The target is an alpha/beta hydrolase.

Target sequence: MTRDDTLAGVQSRTIETDRLETHVLESGGASADGDGNGSEPRDAGDEPVVFLHGNVSSSRFFEDVLADLPNRYYAVAPDLRGYGDTETKPVDATNGLGDFEADLRALLPELDLEPPVTLVGWSNGGGVAMRYAIDNPEAVRRLVLVNPLSPYGFGGTKDLEGTPCFDDYAGSGGGIGNDEFVAGLADRDRGEEGEASPRKILRTYYVDPTHEFDEEREESYLTGMLDTATGEANYPGSAVQSDNWPGVAPGETGVNNAISPKYCDLSTITEIDPEEKPPVLWIRGDSDQIVSNESLFDLGTLGRMGQIPDWPGEDVFPPQPMVDQTRAVLEEYADAGGEFEEVVFDNTGHAPHVEVPTEFMSELEGKLE

Starting minibinder sequence: MEKLKILKAGYDLAKEYAGTYDIEFLGEEEEDYTEDMKVYFFYWRLPNGDEVEVEVYVDEHFEKELYIYNLNQ

Backbone model:
Amino acid sequence: MTRDDTLAGVQSRTIETDRLETHVLESGGASADGDGNGSEPRDAGDEPVVFLHGNVSSSRFFEDVLADLPNRYYAVAPDLRGYGDTETKPVDATNGLGDFEADLRALLPELDLEPPVTLVGWSNGGGVAMRYAIDNPEAVRRLVLVNPLSPYGFGGTKDLEGTPCFDDYAGSGGGIGNDEFVAGLADRDRGEEGEASPRKILRTYYVDPTHEFDEEREESYLTGMLDTATGEANYPGSAVQSDNWPGVAPGETGVNNAISPKYCDLSTITEIDPEEKPPVLWIRGDSDQIVSNESLFDLGTLGRMGQIPDWPGEDVFPPQPMVDQTRAVLEEYADAGGEFEEVVFDNTGHAPHVEVPTEFMSELEGKLE
Amino acid sequence: MEKLKILKAGYDLAKEYAGTYDIEFLGEEEEDYTEDMKVYFFYWRLPNGDEVEVEVYVDEHFEKELYIYNLNQ
């Protein structure tokens, strides 16, 4: 549960909430001296920043950021249920990202954090951050979305309004994952021999492939992937049969169903009262192949490229325009009284906070003031 | 999974050449080009009926060089 191998200035601890035992990494605060031991009470003036990781990852992917953030900020990166060193509990996907949001809502009081807080959400963590803001707009000082999940979820939608390709949402959810990758996670495979081994996925898709990992950091990120709880209750989740291509539709449990458009609609962020709309910083990498208008993890893209048999065609199941969907929702957010800024990093993939930490920190700190 | 990114690069070039995403994948081949380099061949049919071949040369560091040939020209 608690780690003793963290970077200097980063502390690991386990927090009991009424929902689950939660592992966090944390750093900083007015009483910290730069090595981040966190042994003194938080100052009332500290600026709390909460970092939310993506799918098949953990707080380990924010450890570098926590080590580098100025000590005047109190930073915390929880492991979400089914990830990292947090207690594994089933995901009820029928309320979308609701279990993750509720876990976060239960955690913050136990950290003595007074709202409002800044949320930094990466990938699926972007979805969790948006869900939290929708449910608790007065509690959010600022949203920072890093290659976020589309507001319409992952897979099986077409157009800027998130219209489902099929009425049963076939082509999304727990049944469309890569079985070899899931097996590699379950086996805790640290090798690089399989095409879908977790290390290959990390090197090929989590970052731009020209990125060179520090050896010890790469092993830590890989551990963060391998700590993922696998199965129908967690990753990728359950599935049901469908008569619609590709033959599967979302089940009711597990994370990939929680982000299916069947259960996940974060476009309602535009309905937050104008006075309570937190400002949004949207950071993305221009070479991201996971959250993209032509994602290599999207069946519509693979079908159009000829890689999956019996693809029903462009009119039925085009690539999900994930980035354009996010932009459309944020533009409506701004038209309804909010504000956002889009920042795009060149030659940067899915994890800018790992790939270009100096540029990432410059943008983040510029908004934290 | 690495081959899929190579195919994507070739697909992007074919779309740019055709001026449309409405192209039909016909197949692929791969060969060892040198000891340290592979070449991939990808084929598409364009809306006008022409067929194109995209050649992607990939070295051991995943640096790529791409060439496209219209087989009907």

All structures and binding effects here are computed rather than measured, so they may be mistaken.

## Mutant 1

Problem: Binder Leu4, in the first helix, rests against target Leu296 and Leu302. Binder Tyr21, in a loop, meets target Arg304 and Glu314, while binder Phe25, on the first strand, grazes target Met305, Gly306 and Gln307. What's the binding verdict on L4E+Y21R+F25D?

Solution: Unfavorable: much weaker predicted binding, with no reliable placement on the target. Putting a charge against two leucines is a plausible cause, though the three edits cannot be separated. The starting sequence remains the working design.

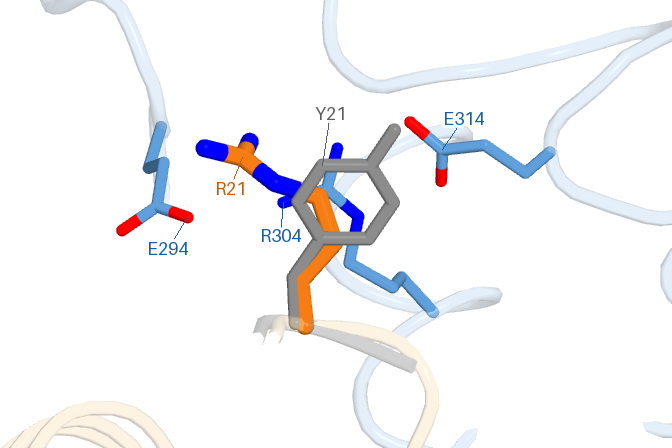
Y21R is overlaid on the earlier pose, with the old side chain gray, the new one orange, and target Glu294, Arg304 and Glu314 blue. Throughout, dashed lines are the polar contacts of just the one model drawn; the text goes by what most predictions agree on, which may be fewer bonds.

## Mutant 2

Problem: Glu2, in the binder's first helix, only brushes target Lys200 and Thr204. Gain, loss or no change from E2Y?

Solution: Essentially no change is predicted, and the edit is dropped. Tyr2 settles against target Thr204, but this peripheral contact apparently adds little.

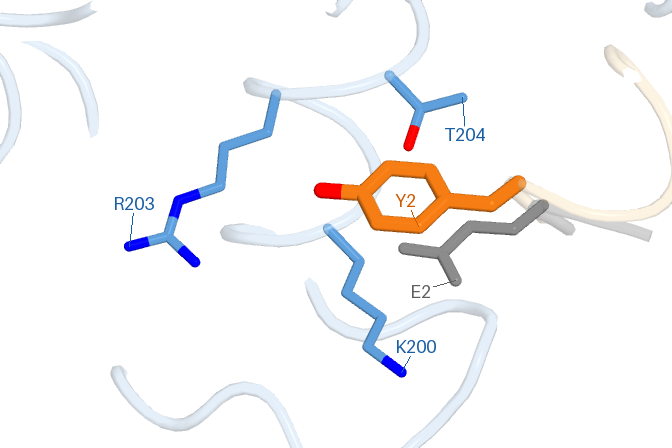
E2Y is shown with target Lys200, Arg203 and Thr204.

## Mutant 3

Problem: Along the binder's helix, Leu4 touches target Leu296 and Leu302. Binder Lys5 hydrogen-bonds to the backbone of target Thr204 and lies against Tyr205, Pro209 and Gln289. Binder Lys8 forms a salt bridge with target Glu294 and contacts Leu296 and Met305. What does L4H+K5V+K8V do to the strength of the complex?

Solution: It is predicted to weaken it greatly, and no dependable bound arrangement emerges. Valine cannot keep the Lys8 salt bridge, and histidine may suit the target's leucines poorly, but no single edit can be blamed.

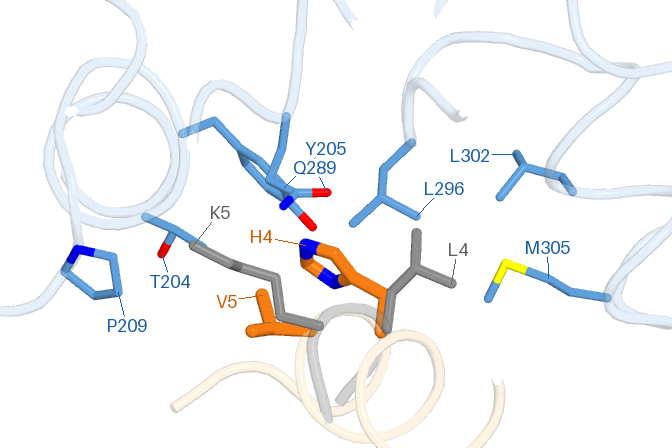
L4H+K5V is overlaid on the earlier pose near target Thr204, Tyr205, Leu296 and Leu302.

## Mutant 4

Problem: The binder's terminal Met1 nestles among target Glu195, Ala196, Ile201 and Tyr205. Binder Leu4 meets the target's leucine pair, and binder Phe25 skims target residues 305 to 307. For binding, is M1T+L4Y+F25Y an upgrade or a downgrade?

Solution: A steep predicted downgrade, leaving the binder's position uncertain. Threonine may be too short to replace methionine, and tyrosine too bulky at position 4, although neither is tested alone here.

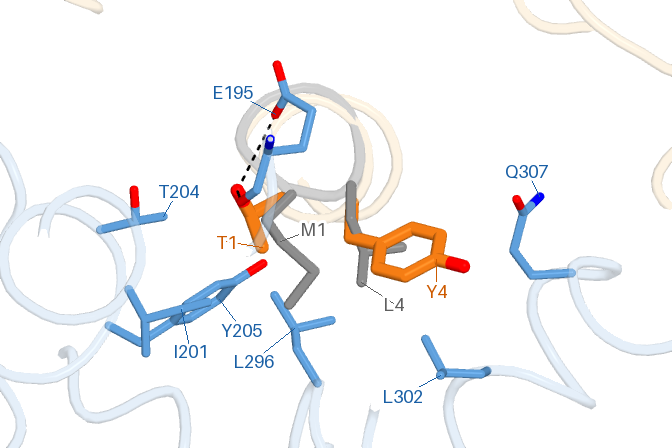
M1T+L4Y is shown with target Glu195, Ile201, Tyr205, Leu296 and Leu302.

## Mutant 5

Problem: Binder Leu4 contacts the target's leucine pair, binder Tyr21 lies along target Arg304 and Glu314, and binder Phe25 hardly reaches the target. What's the binding verdict on L4M+Y21F+F25V?

Solution: Unfavorable: binding is expected to be far weaker, and the modelled complex is too uncertain to read. All three new side chains are nonpolar, so hydrophobicity alone seems insufficient. Leucine's branched shape, the tyrosine hydroxyl or the ring at position 25 could each matter.

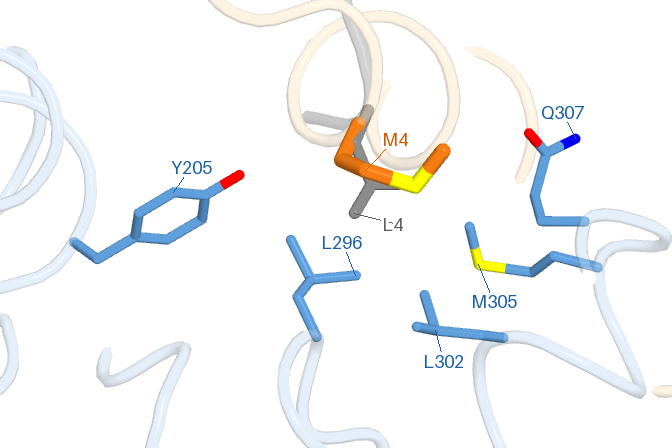
L4M is shown with target Tyr205, Leu296, Leu302 and Met305.

## Mutant 6

Problem: Binder Glu2 lightly touches target Lys200 and Thr204, and binder Phe25 grazes target residues 305 to 307. Asp12, in the binder's helix, sits near the like charge of target Glu294. Gain, loss or no change from E2D+D12Y+F25W?

Solution: A predicted loss. Binder Asp2 hydrogen-bonds to target Tyr205 and binder Trp25 leans on target Gly306, while Tyr12 finds no steady partner. Binder Lys8 gains hydrogen bonds, but both it and Lys15 lose their salt bridges to target Glu294, and binder Met1 loses its backbone bond to target Tyr205. These losses may outweigh the additions.

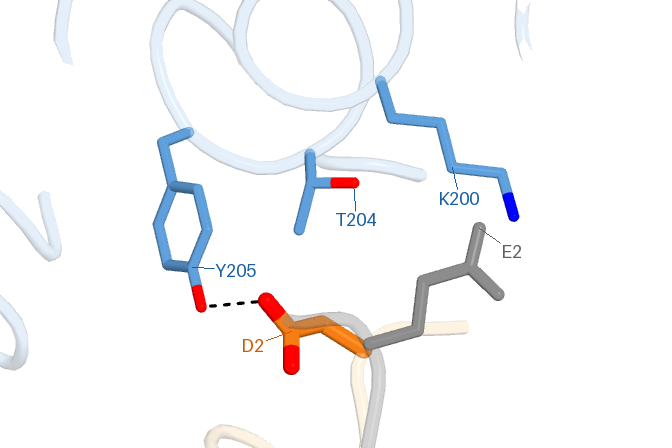
E2D is shown with target Lys200, Thr204 and Tyr205.

## Mutant 7

Problem: On the binder's helix, Lys5 bonds to the backbone of target Thr204, Tyr11 covers target Arg304 and Met305, and Asp12 neighbors target Glu294. What does K5E+Y11R+D12E do to the strength of the complex?

Solution: It sharply weakens the modelled complex, with no trustworthy contacts to inspect. Repulsion is one possibility: arginine would sit near target Arg304, and the longer acid at position 12 could approach target Glu294.

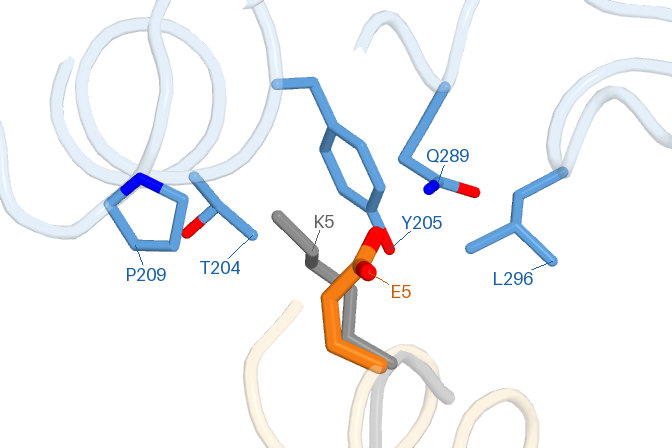
K5E is overlaid on the earlier pose near target Thr204, Tyr205, Pro209 and Gln289.

## Mutant 8

Problem: Binder Phe25 skims target Met305, Gly306 and Gln307. Binder His61, in a loop, and Glu63, on the fourth strand, have no lasting target contact. For binding, is F25Y+H61K+E63N an upgrade or a downgrade?

Solution: A predicted upgrade, and this becomes the working design. Binder Lys61 forms a salt bridge with target Glu212, binder Asn63 just reaches target Thr210, and Tyr25 stays marginal. Binder Glu2 now rests on target Lys200, while binder Tyr11 leaves target Arg304. The new charge pair is a likely contributor, perhaps helped by removing a nearby acid, but the credit belongs to the set.

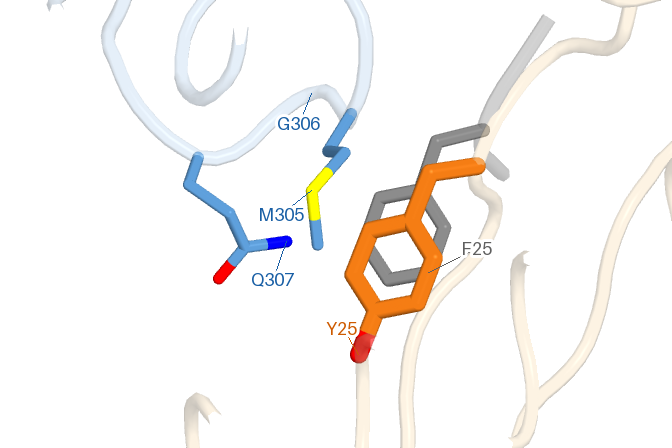
F25Y is shown with target Met305, Gly306 and Gln307.

## Mutant 9

Problem: In the new working design, Leu4 still sits against target Leu296 and Leu302. What's the binding verdict on L4R?

Solution: Unfavorable: far weaker computed binding. Arg4 touches both leucines and even hydrogen-bonds to the backbone of target Leu296. Taking a charged group out of water and into this nonpolar patch probably costs more than the bond repays.

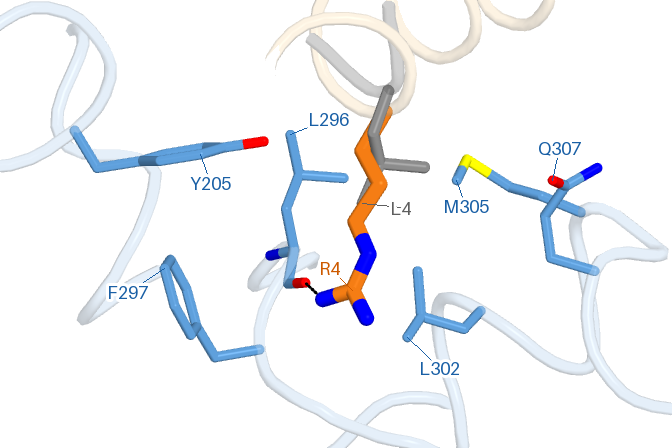
L4R is shown with target Leu296, Phe297, Leu302 and Met305.

## Mutant 10

Problem: Binder Leu4 offers target Leu296 and Leu302 a branched aliphatic side chain. Gain, loss or no change from L4Y?

Solution: A large predicted loss. Tyr4 contacts target Leu302 and Gln307 but gives up Leu296, and binder Leu7 separates from target Met305. A new salt bridge from binder Glu2 to target Lys200 does not compensate. The ring probably fits poorly in a space suited to leucine.

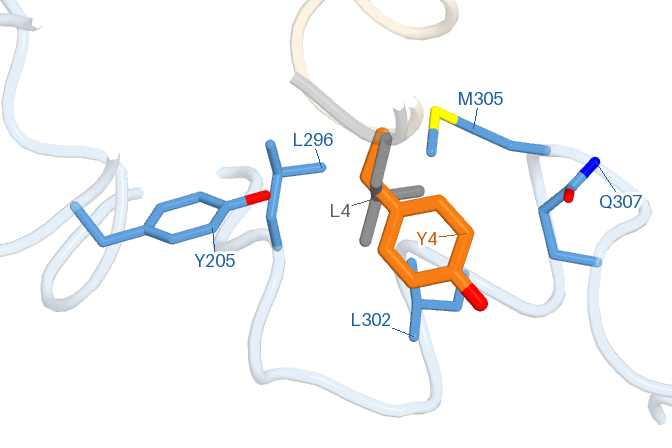
L4Y is shown with target Leu296, Leu302, Met305 and Gln307.

## Mutant 11

Problem: The binder's Asp22 lies in a loop, Met37 on the second strand and Glu55 on the third, none in steady contact with the target. What does D22E+M37T+E55Q do to the strength of the complex?

Solution: It is predicted to strengthen it, and all three edits join the working design. The new residues also lack steady target contacts, and binder Tyr21 loses a hydrogen bond to target Glu314. The contacts do not explain this gain.

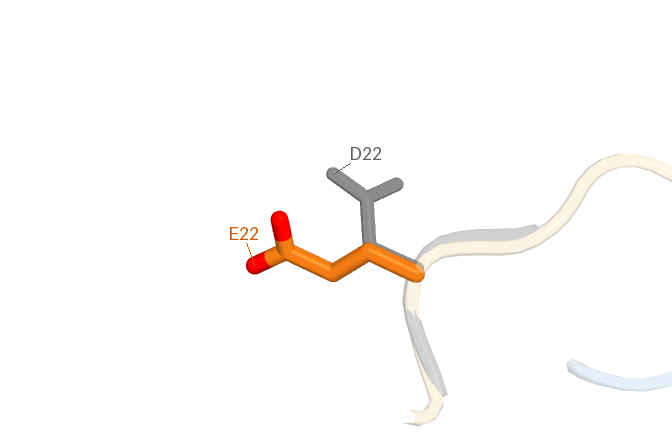
D22E is shown with no target residue close enough to draw.

## Mutant 12

Problem: Binder Met1 lies among target Glu195, Ala196, Ile201, Tyr205 and Phe297. Binder Lys5 bonds to target Thr204 and touches Tyr205, Pro209, Gln289 and Leu296. Phe62, on the binder's fourth strand, meets target Pro209. For binding, is M1Y+K5G+F62L an upgrade or a downgrade?

Solution: A major predicted downgrade. Binder Tyr1 hydrogen-bonds to target Asn178 but loses Glu195 and Phe297. Binder Gly5 scarcely reaches the target, while Leu62 keeps its contact with target Pro209. Lost packing and glycine's tendency to loosen helices may both contribute.

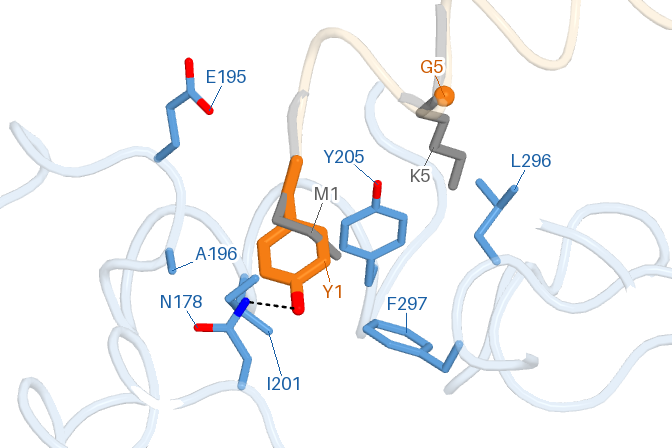
M1Y+K5G is shown with target Asn178, Glu195, Ile201, Tyr205 and Phe297.

## Mutant 13

Problem: Tyr11, in the working design's helix, rests on target Met305. What's the binding verdict on Y11F?

Solution: Unfavorable: much weaker predicted binding, though only a hydroxyl is removed. Phe11 touches target Arg304 and Met305, while binder Leu7 loses its hold on that methionine. The hydroxyl may help position the ring and its neighbors, but the contacts hardly account for so large an effect.

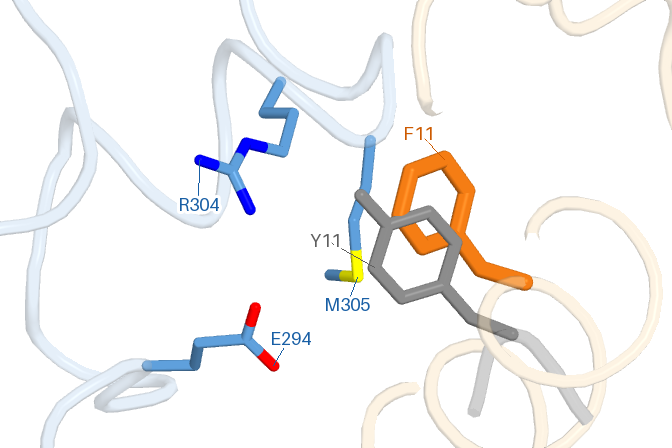
Y11F is shown with target Glu294, Arg304 and Met305.

## Mutant 14

Problem: Binder Asp12 places a negative charge on the helix close to target Glu294. Gain, loss or no change from D12H?

Solution: A heavy computed loss. His12 hydrogen-bonds to target Glu294, and binder Lys8 adds bonds to target Gln289 and the Glu294 backbone. However, binder Met1 loses target Ala196 and Phe297, and binder Lys5 loses target Pro209. Relieving an apparent repulsion may shift the helix at the expense of contacts near its start, echoing the mutant that carries D12Y.

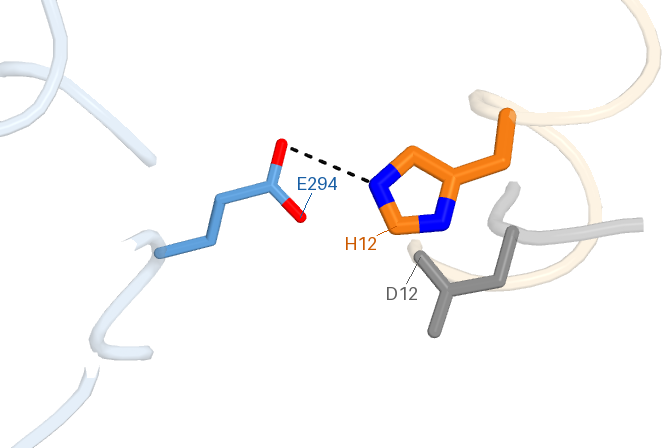
D12H is shown with target Glu294.

## Mutant 15

Problem: The binder's helical Leu7 and Tyr11 both press on target Met305, with Leu7 also meeting target Gln307. Binder Tyr25 brushes the same stretch. What does L7Y+Y11L+Y25M do to the strength of the complex?

Solution: It is expected to weaken it severely, and the binder finds no convincing position. Exchanging the aromatic and aliphatic side chains may spoil the fit around target Met305, though Y25M could also contribute.

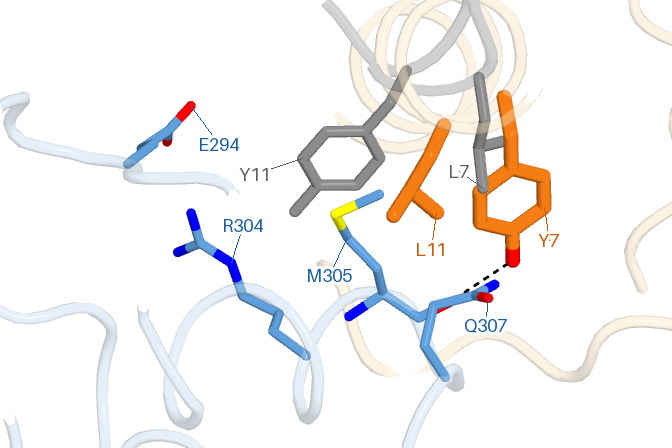
L7Y+Y11L is shown with target Arg304, Met305 and Gln307.

## Mutant 16

Problem: Binder Lys5 reaches from the helix to hydrogen-bond with the backbone of target Thr204, also contacting Tyr205, Pro209, Gln289 and Leu296. For binding, is K5V an upgrade or a downgrade?

Solution: A predicted upgrade, and K5V enters the working design. Val5 contacts only target Thr204 and Tyr205, without the hydrogen bond, and binder Met1 loses target Phe297. A compact nonpolar group may cover this spot without the cost of partly burying a charge. The loss with L4H+K5V+K8V therefore probably arises from its other edits, although the background differs.

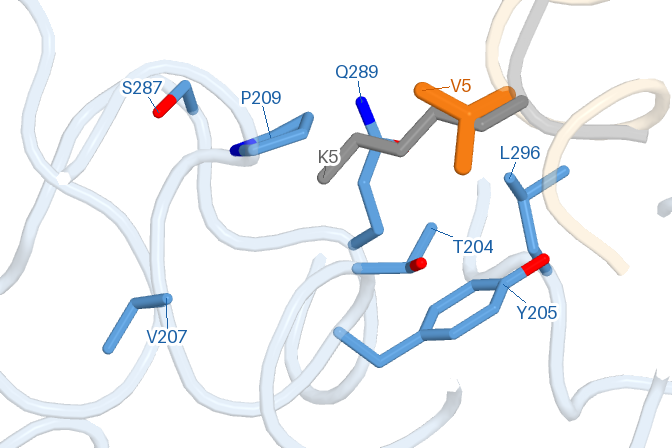
K5V is shown with target Thr204, Tyr205, Pro209 and Gln289.

## What the target favors

The best design carries K5V+D22E+F25Y+M37T+E55Q+H61K+E63N. It is predicted to bind far better than the start, with a confidently modelled interface.

Final sequence: MEKLVILKAGYDLAKEYAGTYEIEYLGEEEEDYTEDTKVYFFYWRLPNGDEVEVQVYVDEKFNKELYIYNLNQ

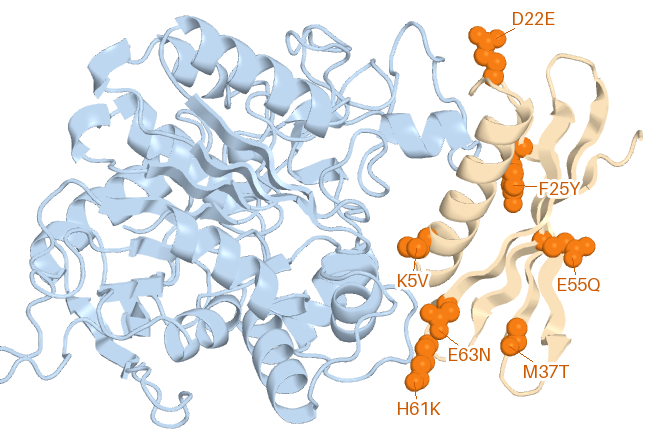
The final complex has the target in pale blue and the binder in pale orange, with side chains that differ from the start as orange spheres.

The predictions favor an interface carried by the binder's first helix and the residue preceding it. Met1 lies against target Ile201 and Tyr205, with backbone hydrogen bonds to target Glu195 and Tyr205. Position 4 favors leucine against target Leu296 and Leu302, and position 5 prefers valine to lysine. Binder Leu7 and Tyr11 cover target Met305, with tyrosine preferred over phenylalanine at 11.

Around this core, the favored design pairs binder Lys8 and Lys15 with target Glu294, and binder Lys61 with target Glu212. It keeps aromatic rings at binder position 21, against target Arg304 and Glu314, and at 62, against target Pro209. Single edits support the choices at positions 4, 5, 11 and 12; the others rest on combined edits or modelled contacts.

The predictions argue against a charge or a large ring at position 4, against removing the Tyr11 hydroxyl, and against replacing Asp12 merely because it neighbors another acid. They favor preserving the helix's nonpolar fit over adding hydrogen bonds at its expense.